# Mutating a minibinder against methionine sulfoxide reductase MsrA

The starting design was a 68-residue helical minibinder modelled against peptide methionine sulfoxide reductase MsrA, an enzyme that repairs oxidized methionine. All structures and binding effects described here were computed, not measured.

Target sequence: MARTEHATFAGGCFWCMVHPFDEIPGVLQVTSGYTGGQVPHPTYEEVCQQDTGHREAVDIVFDPDQVSYETLLDIYWRQIDPLDPGGQFADRGPSYRTAIFYHSEAQRQAAEASKTRIQAKFHGPIATEILPAAPFYPAETYHQDYYRKNPVHYQRYRIGSGREQFLRQHWAD

Starting binder sequence: MSVVDEVLDRFARGNVSGAFFYVVDLIESITEEEFEELAERLRRLFGESKAELVEQLIEATREKLAEQ

The predicted pose of the binder on its target:
Amino acid sequence: MARTEHATFAGGCFWCMVHPFDEIPGVLQVTSGYTGGQVPHPTYEEVCQQDTGHREAVDIVFDPDQVSYETLLDIYWRQIDPLDPGGQFADRGPSYRTAIFYHSEAQRQAAEASKTRIQAKFHGPIATEILPAAPFYPAETYHQDYYRKNPVHYQRYRIGSGREQFLRQHWAD
Amino acid sequence: MSVVDEVLDRFARGNVSGAFFYVVDLIESITEEEFEELAERLRRLFGESKAELVEQLIEATREKLAEQ
């Protein structure tokens, strides 16, 4: 049987967190959802009220013999503004705060090491939290693969929110 | 609450992805009157501080109106 692991990342709006993970060899599935809170089976609208404790996140199922957790971490840091403690870009509030949810002590140690490396690249404290994994609740079907299904609307959000510009400025060189 | 109030409430609270989702994907239709009110109020309230965001939301909403 193929060996699989989970990686769970919160990086603001989960529409934006699916690509590029879904195209990486060894990544078997990327699911948008909610995690870290106490409300079971929340809806999108409930999480948007900012009082469930949940974050928007992606759950990544991967084959560790094809892609390492450390590689996924390096990609994750390139998708976010790691200095933002209050959300991501135009989206504000606890459900949009960045976090790495680890599934093992090995993942926790890898996440902490990656945060230390990223800290050297930024002026100011990295706000991204490293937290133990919690129950993950998949989001409603039409939130899945939103960027593929709704490319024009997604592009307008991504440009308007400032995420597109931030990522291009920091990582396109 | 009206369609306009629902969008503005999400936008004002910093739930911008939710504002886009509501007006573009969740509601079935928007009237020309609602669009004009939304555009006017977004620009008045946020047009100086969040100009690019406001204009992208207005354009996404205009595209929805045109598709109806």

The binder's second helix lay along the target, with V16 and S17 hydrogen-bonded to target D91, F20 against target R156 and Y157, and F21 among target W15, Y44, Y142 and H143. The preceding loop met target C48, R92 and Y96, and binder R10, in the first helix, formed a salt bridge with target E45. The fourth helix covered target R156, I159 and G160.

Each trial was compared with the baseline, the best design up to that point.

## Trial 1: N15D

With N15D, predicted association was strongly disfavored relative to the baseline. Binder N15, in the loop before the second helix, had rested against target C48 and hydrogen-bonded to Y96. The variant could not be placed reliably. Aspartate has a similar shape but is charged and cannot donate a hydrogen bond, which may be costly near target D91.

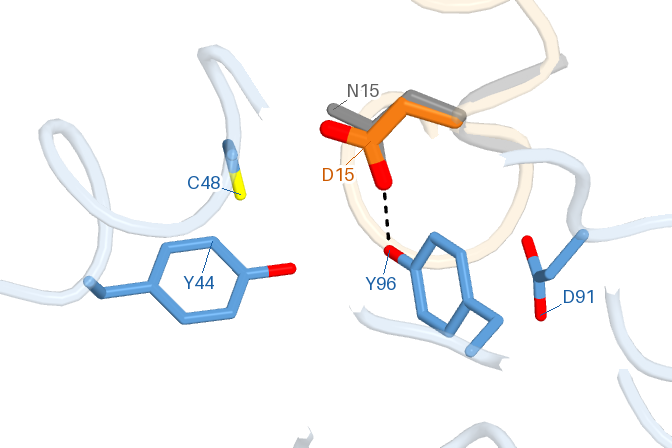
N15D near target Y44, C48, D91 and Y96, with the old side chain gray, the new one orange and target residues blue. The close-ups each come from a single predicted structure, whose polar contacts are dashed; the text goes by what most predictions agree on, which may be fewer bonds.

## Trial 2: N15L

The computed verdict on N15L was that it greatly destabilized binding. Again no dependable pose emerged. Leucine is uncharged but cannot make the hydrogen bond to target Y96, so the two replacements together suggest that this position needs a neutral, polar side chain.

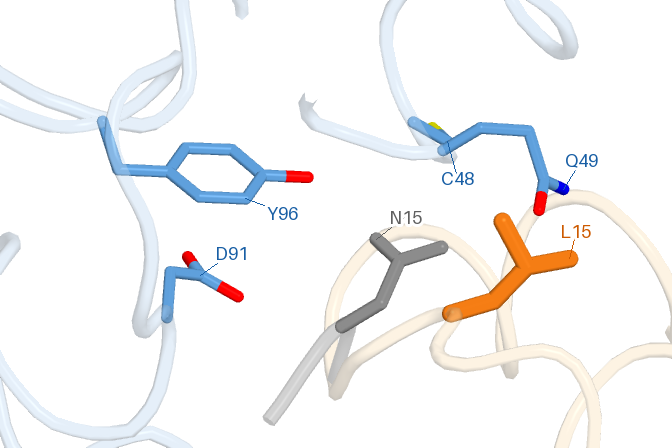
N15L beside target C48, Q49, D91 and Y96.

## Trial 3: D25Q and L53A

D25Q with L53A was predicted to favor complex formation strongly, and the pair entered the baseline. In the second helix, D25 had hydrogen-bonded to target Y146, whereas glutamine found no lasting partner. In the fourth, A53 kept leucine's contact with target G160 and added a backbone-to-backbone hydrogen bond to it, while binder E52 also reached G160. The smaller side chain may have let the backbones approach, but neither mutation was tested alone.

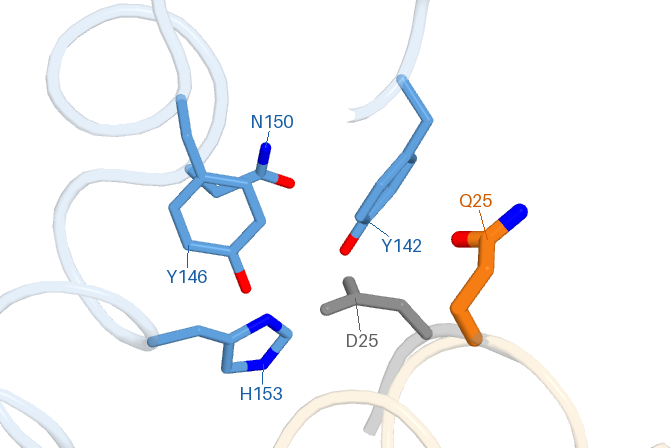
D25Q near target Y142, Y146, N150 and H153.

## Trial 4: F21I

Grafting F21I onto the baseline greatly loosened its predicted grip. Isoleucine, in the second helix, still touched target W15, Y44 and H143 but no longer reached Y142, and binder N15 lost target C48. A shorter, branched side chain probably filled this aromatic pocket less well than a flat ring.

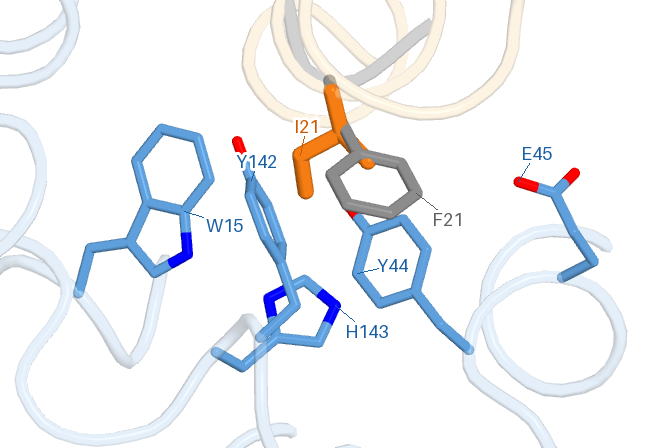
F21I among target W15, Y44, E45, Y142 and H143.

## Trial 5: E67S

E67S was predicted to be neutral for binding and was not kept. Neither glutamate nor serine, at the end of the fourth helix, made sustained contact with the target, which may explain why the charge was dispensable.

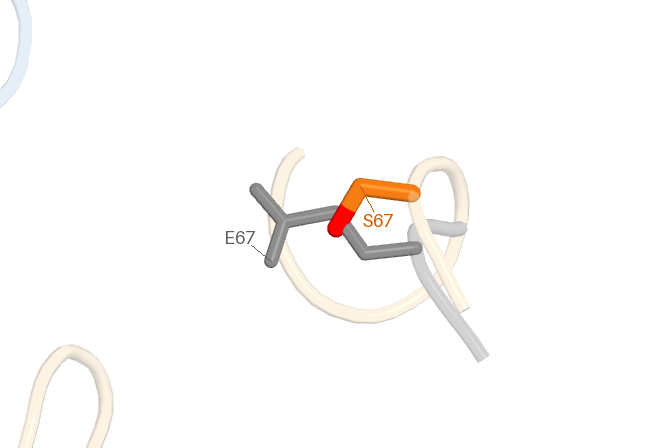
E67S, with no target residue close enough to draw.

## Trial 6: E52K

For the binder carrying E52K, modelled association was on par with the baseline, so E52 stayed. This fourth-helix glutamate had lain against target I159 and G160. Lysine kept G160, gave up I159 and hydrogen-bonded to Q165, an exchange that apparently balanced out despite the reversed charge.

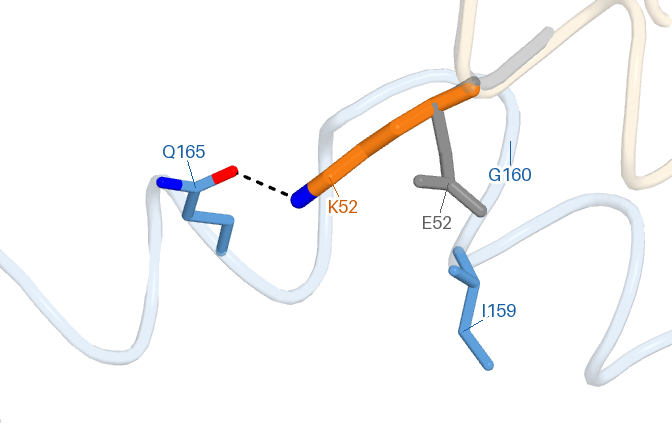
E52K beside target I159, G160 and Q165.

## Trial 7: Q56F and E59Q

Together, Q56F and E59Q were computed to be highly destabilizing for binding. In the fourth helix, Q56 had hydrogen-bonded to target R156 and touched I159 and G160. Phenylalanine gained Y157 but lost I159 and the hydrogen bond, while Q59 only grazed R156, where glutamate had rested. Binder V16 and E52 also lost contacts, though N15 and F20 gained some. Poorer polar pairing with the arginine is a plausible cause, but the mutations cannot be judged separately.

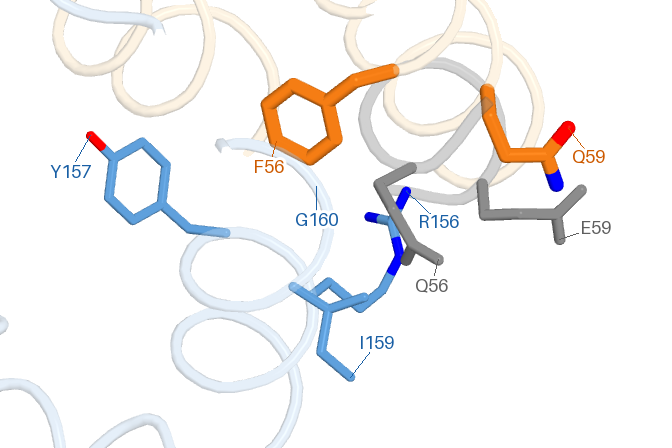
Q56F and E59Q near target R156, Y157, I159 and G160.

## Trial 8: L26M

L26M was predicted to disfavor complex formation heavily. Binder L26, in the second helix, had only brushed target E45, yet the methionine variant had no trustworthy placement. So marginal a contact does not explain the result.

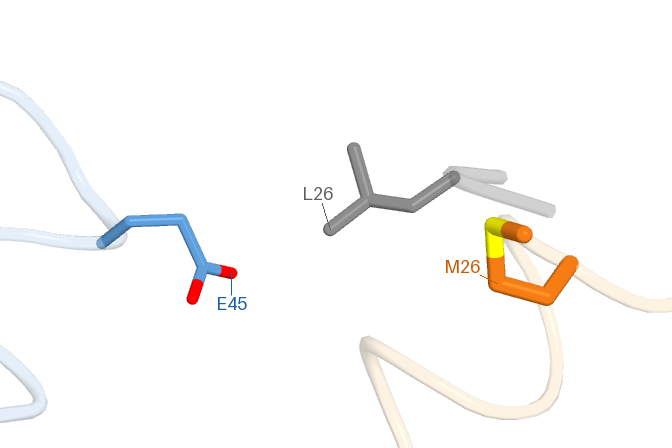
L26M near target E45, with the variant laid onto the earlier design's pose.

## Trial 9: Q25R

Adding Q25R left the predicted grip essentially unchanged, and glutamine stayed. Arginine reached target Y142, which Q25 had not steadily touched, but this contact apparently added little.

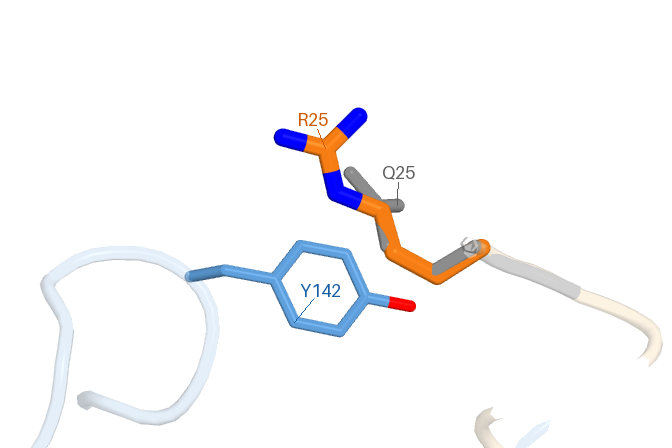
Q25R beside target Y142.

## Trial 10: V24H

V24H was predicted to benefit binding and joined the baseline. Valine, in the second helix, had touched only target H153. Histidine kept that contact, extended to Y142, Y146 and N150, and hydrogen-bonded to both tyrosines, although binder E52 lost target G160. A polar ring probably suited this patch because it could both lie against the aromatic residues and pair with their hydroxyls.

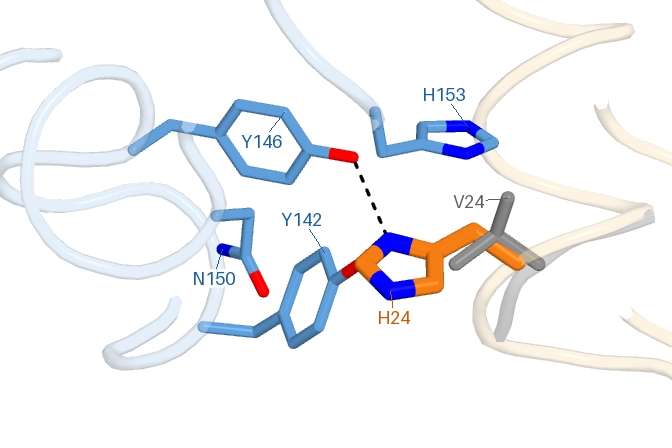
V24H among target Y142, Y146, N150 and H153.

## Trial 11: M1R

With M1R, computed association was about level with the baseline, and the mutation was dropped. Neither side chain at the binder's N-terminus engaged the target. Binder E52 regained target G160, without evident benefit.

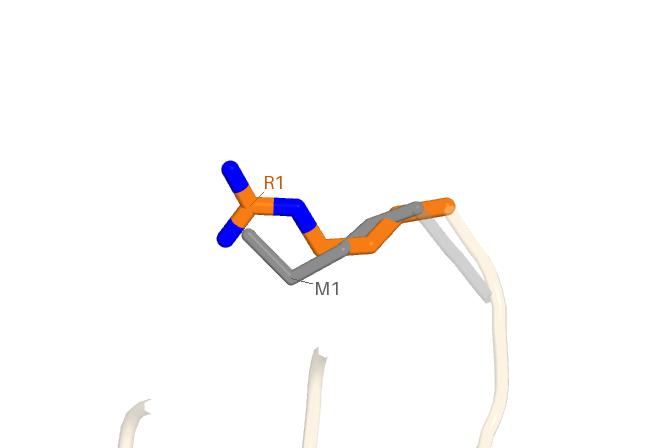
M1R, with no target residue near enough to show.

## Trial 12: K50L

The predicted effect of K50L was a large destabilization of binding. K50, in the loop before the fourth helix, had no stable target contact, whereas leucine settled against target G160. Binder A53 and L57 gained target R156 and H153 respectively, but binder H24, Q25 and E52 lost target Y146, Y142 and I159. The new hydrophobic contact may have shifted the binder away from a better fit.

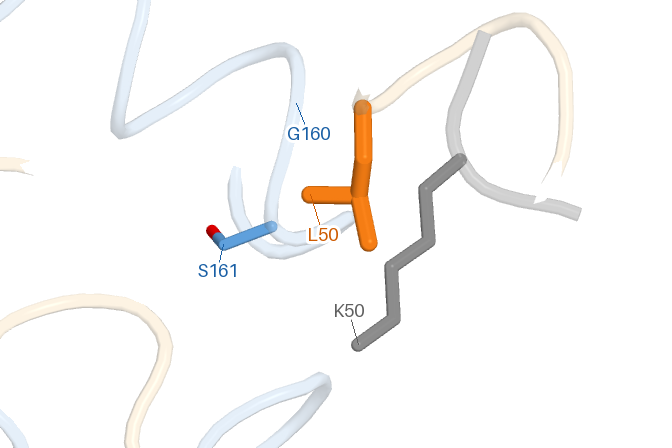
K50L near target G160 and S161, with the old binder laid onto the new pose.

## Trial 13: L26Q

L26Q was expected to favor complex formation, and it was carried forward. Glutamine made no persistent target contact, where leucine had skimmed E45. Elsewhere, binder A60 and K64 gained target R156 and H153, while binder N15, Q25 and A53 lost side-on contact with target C48, Y142 and G160. The effect was perhaps indirect, and the contacts do not explain why glutamine and methionine fared so differently.

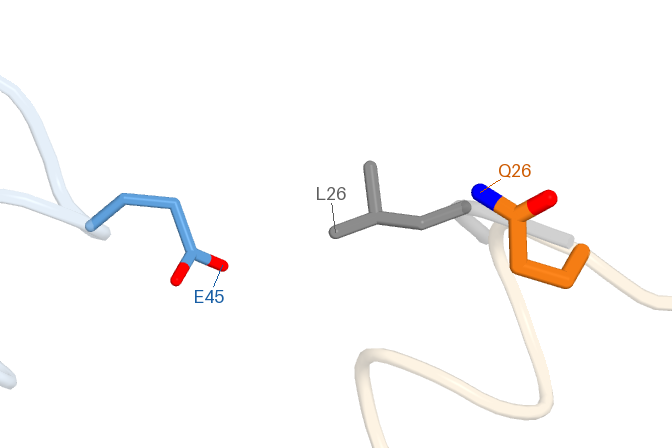
L26Q near target E45.

## Trial 14: S17I

Placing S17I on the baseline loosened its modelled hold. Serine, early in the second helix, had hydrogen-bonded through its side chain to target D91 and Y96. Isoleucine kept the backbone bond to D91 and touched C13, W15, Y96 and Y157, while binder F20 lost target W15. The extra hydrophobic contact apparently did not repay the loss of the hydroxyl.

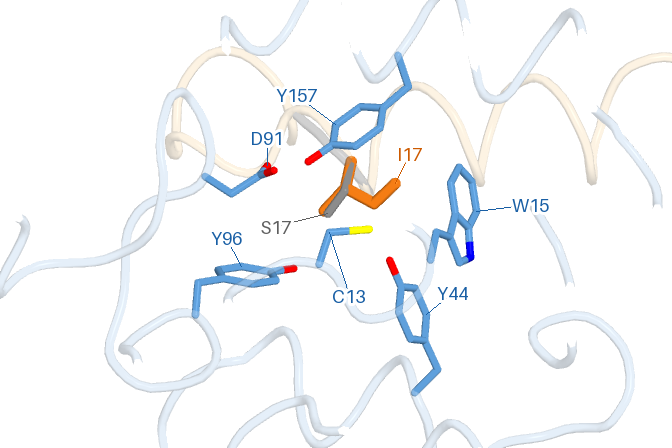
S17I among target C13, W15, Y44, D91, Y96 and Y157.

## Trial 15: V16Y

V16Y was predicted to be severely detrimental to binding. Tyrosine, at the start of the second helix, preserved valine's contacts with target A90, D91 and Y157, reached G160 and S161, and hydrogen-bonded to the Y157 backbone. However, binder A53 lost its backbone bond to target G160, and binder E52 lost target I159. The large ring may have crowded out the fourth helix.

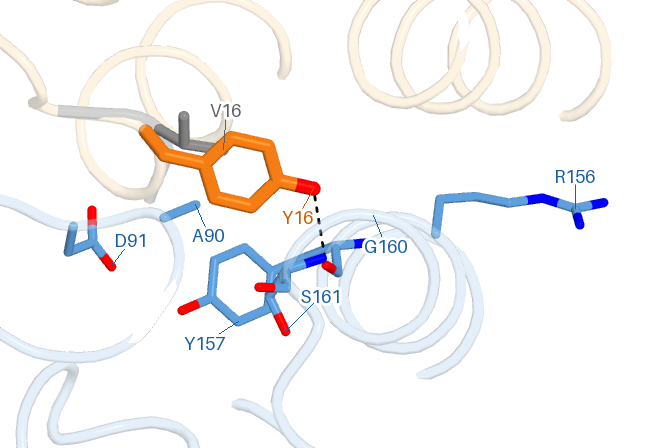
V16Y near target A90, D91, Y157, G160 and S161.

## Trial 16: F20Y and A60N

For the binder carrying F20Y and A60N, predicted association was weaker than the baseline's. F20 had touched target W15, H153, R156 and Y157, with a backbone hydrogen bond to H153; tyrosine retained only R156 and Y157. In the fourth helix, N60 kept alanine's contact with target R156 and added a hydrogen bond to H153. The tyrosine hydroxyl may have fitted poorly, but neither change was isolated.

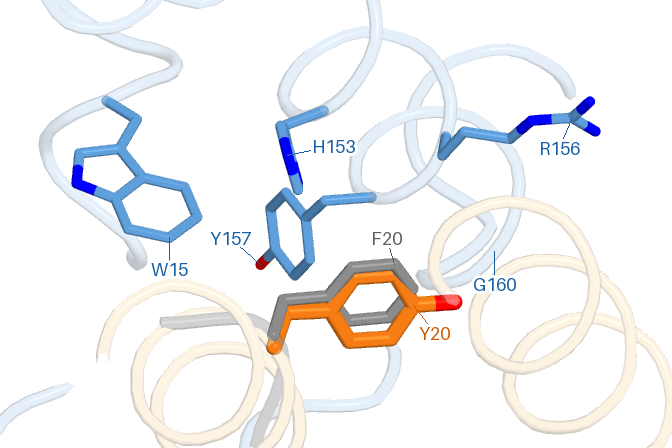
F20Y among target W15, H153, R156, Y157 and G160.

## Trial 17: R10F and H24K

R10F with H24K was computed to destabilize binding greatly, and no reliable pose was found. Phenylalanine could not replace the salt bridge from binder R10 to target E45, and lysine lacked the ring that H24 had set against target Y142 and Y146. Either loss, or both, could have been responsible.

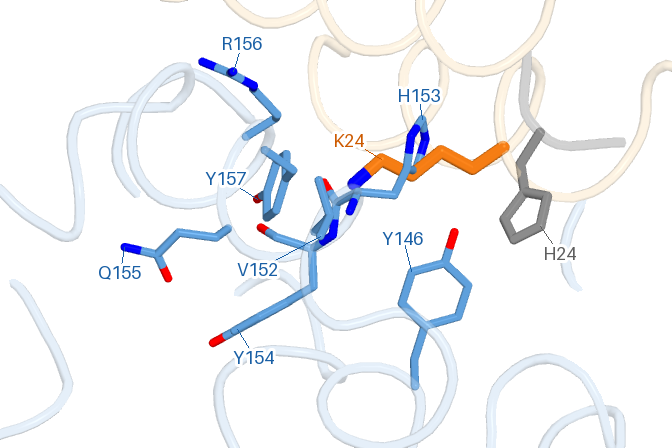
H24K near target Y146, H153, R156 and Y157, with the variant laid onto the earlier design's pose.

## The final design

The best design came from trial 13 and carried V24H, D25Q, L26Q and L53A. Its interface was modelled with confidence, and its predicted binding was far better than the starting design's.

Final binder sequence: MSVVDEVLDRFARGNVSGAFFYVHQQIESITEEEFEELAERLRRLFGESKAEAVEQLIEATREKLAEQ

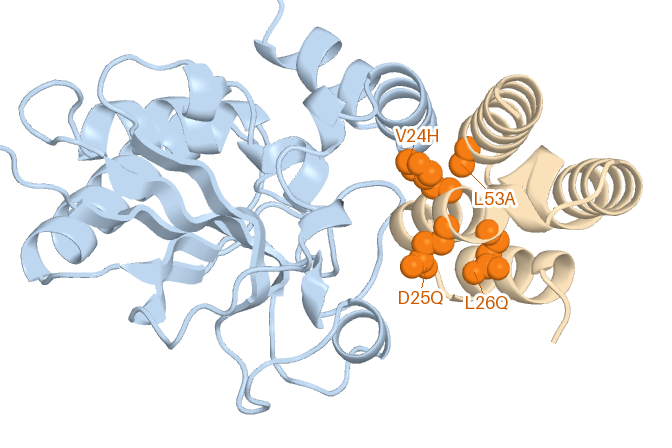
The final complex, with the target pale blue, the binder pale orange and side chains that differ from the start as orange spheres.

## What this target wants from a binder

The predictions favored compact residues where the binder's loop entered its second helix: asparagine at 15 for target Y96, valine at 16 against target A90 and Y157, and serine at 17 for target D91 and Y96. Further along, they favored phenylalanine at 21 in the aromatic pocket and histidine at 24 to pair with target Y142 and Y146.

Paired mutations gave less certain support for binder F20 against target W15 and Y157, R10 opposite target E45, Q56 and E59 beside target R156, and a small residue at 53 near target G160. Glutamine was preferred at binder position 26 for unclear reasons, while positions 1, 25, 52 and 67 tolerated changes in charge.

The predictions argued against aspartate or leucine at binder position 15, a large ring at 16, isoleucine at 17 or 21, methionine at 26 and leucine at 50. New contacts tended not to help when they displaced existing hydrogen bonds.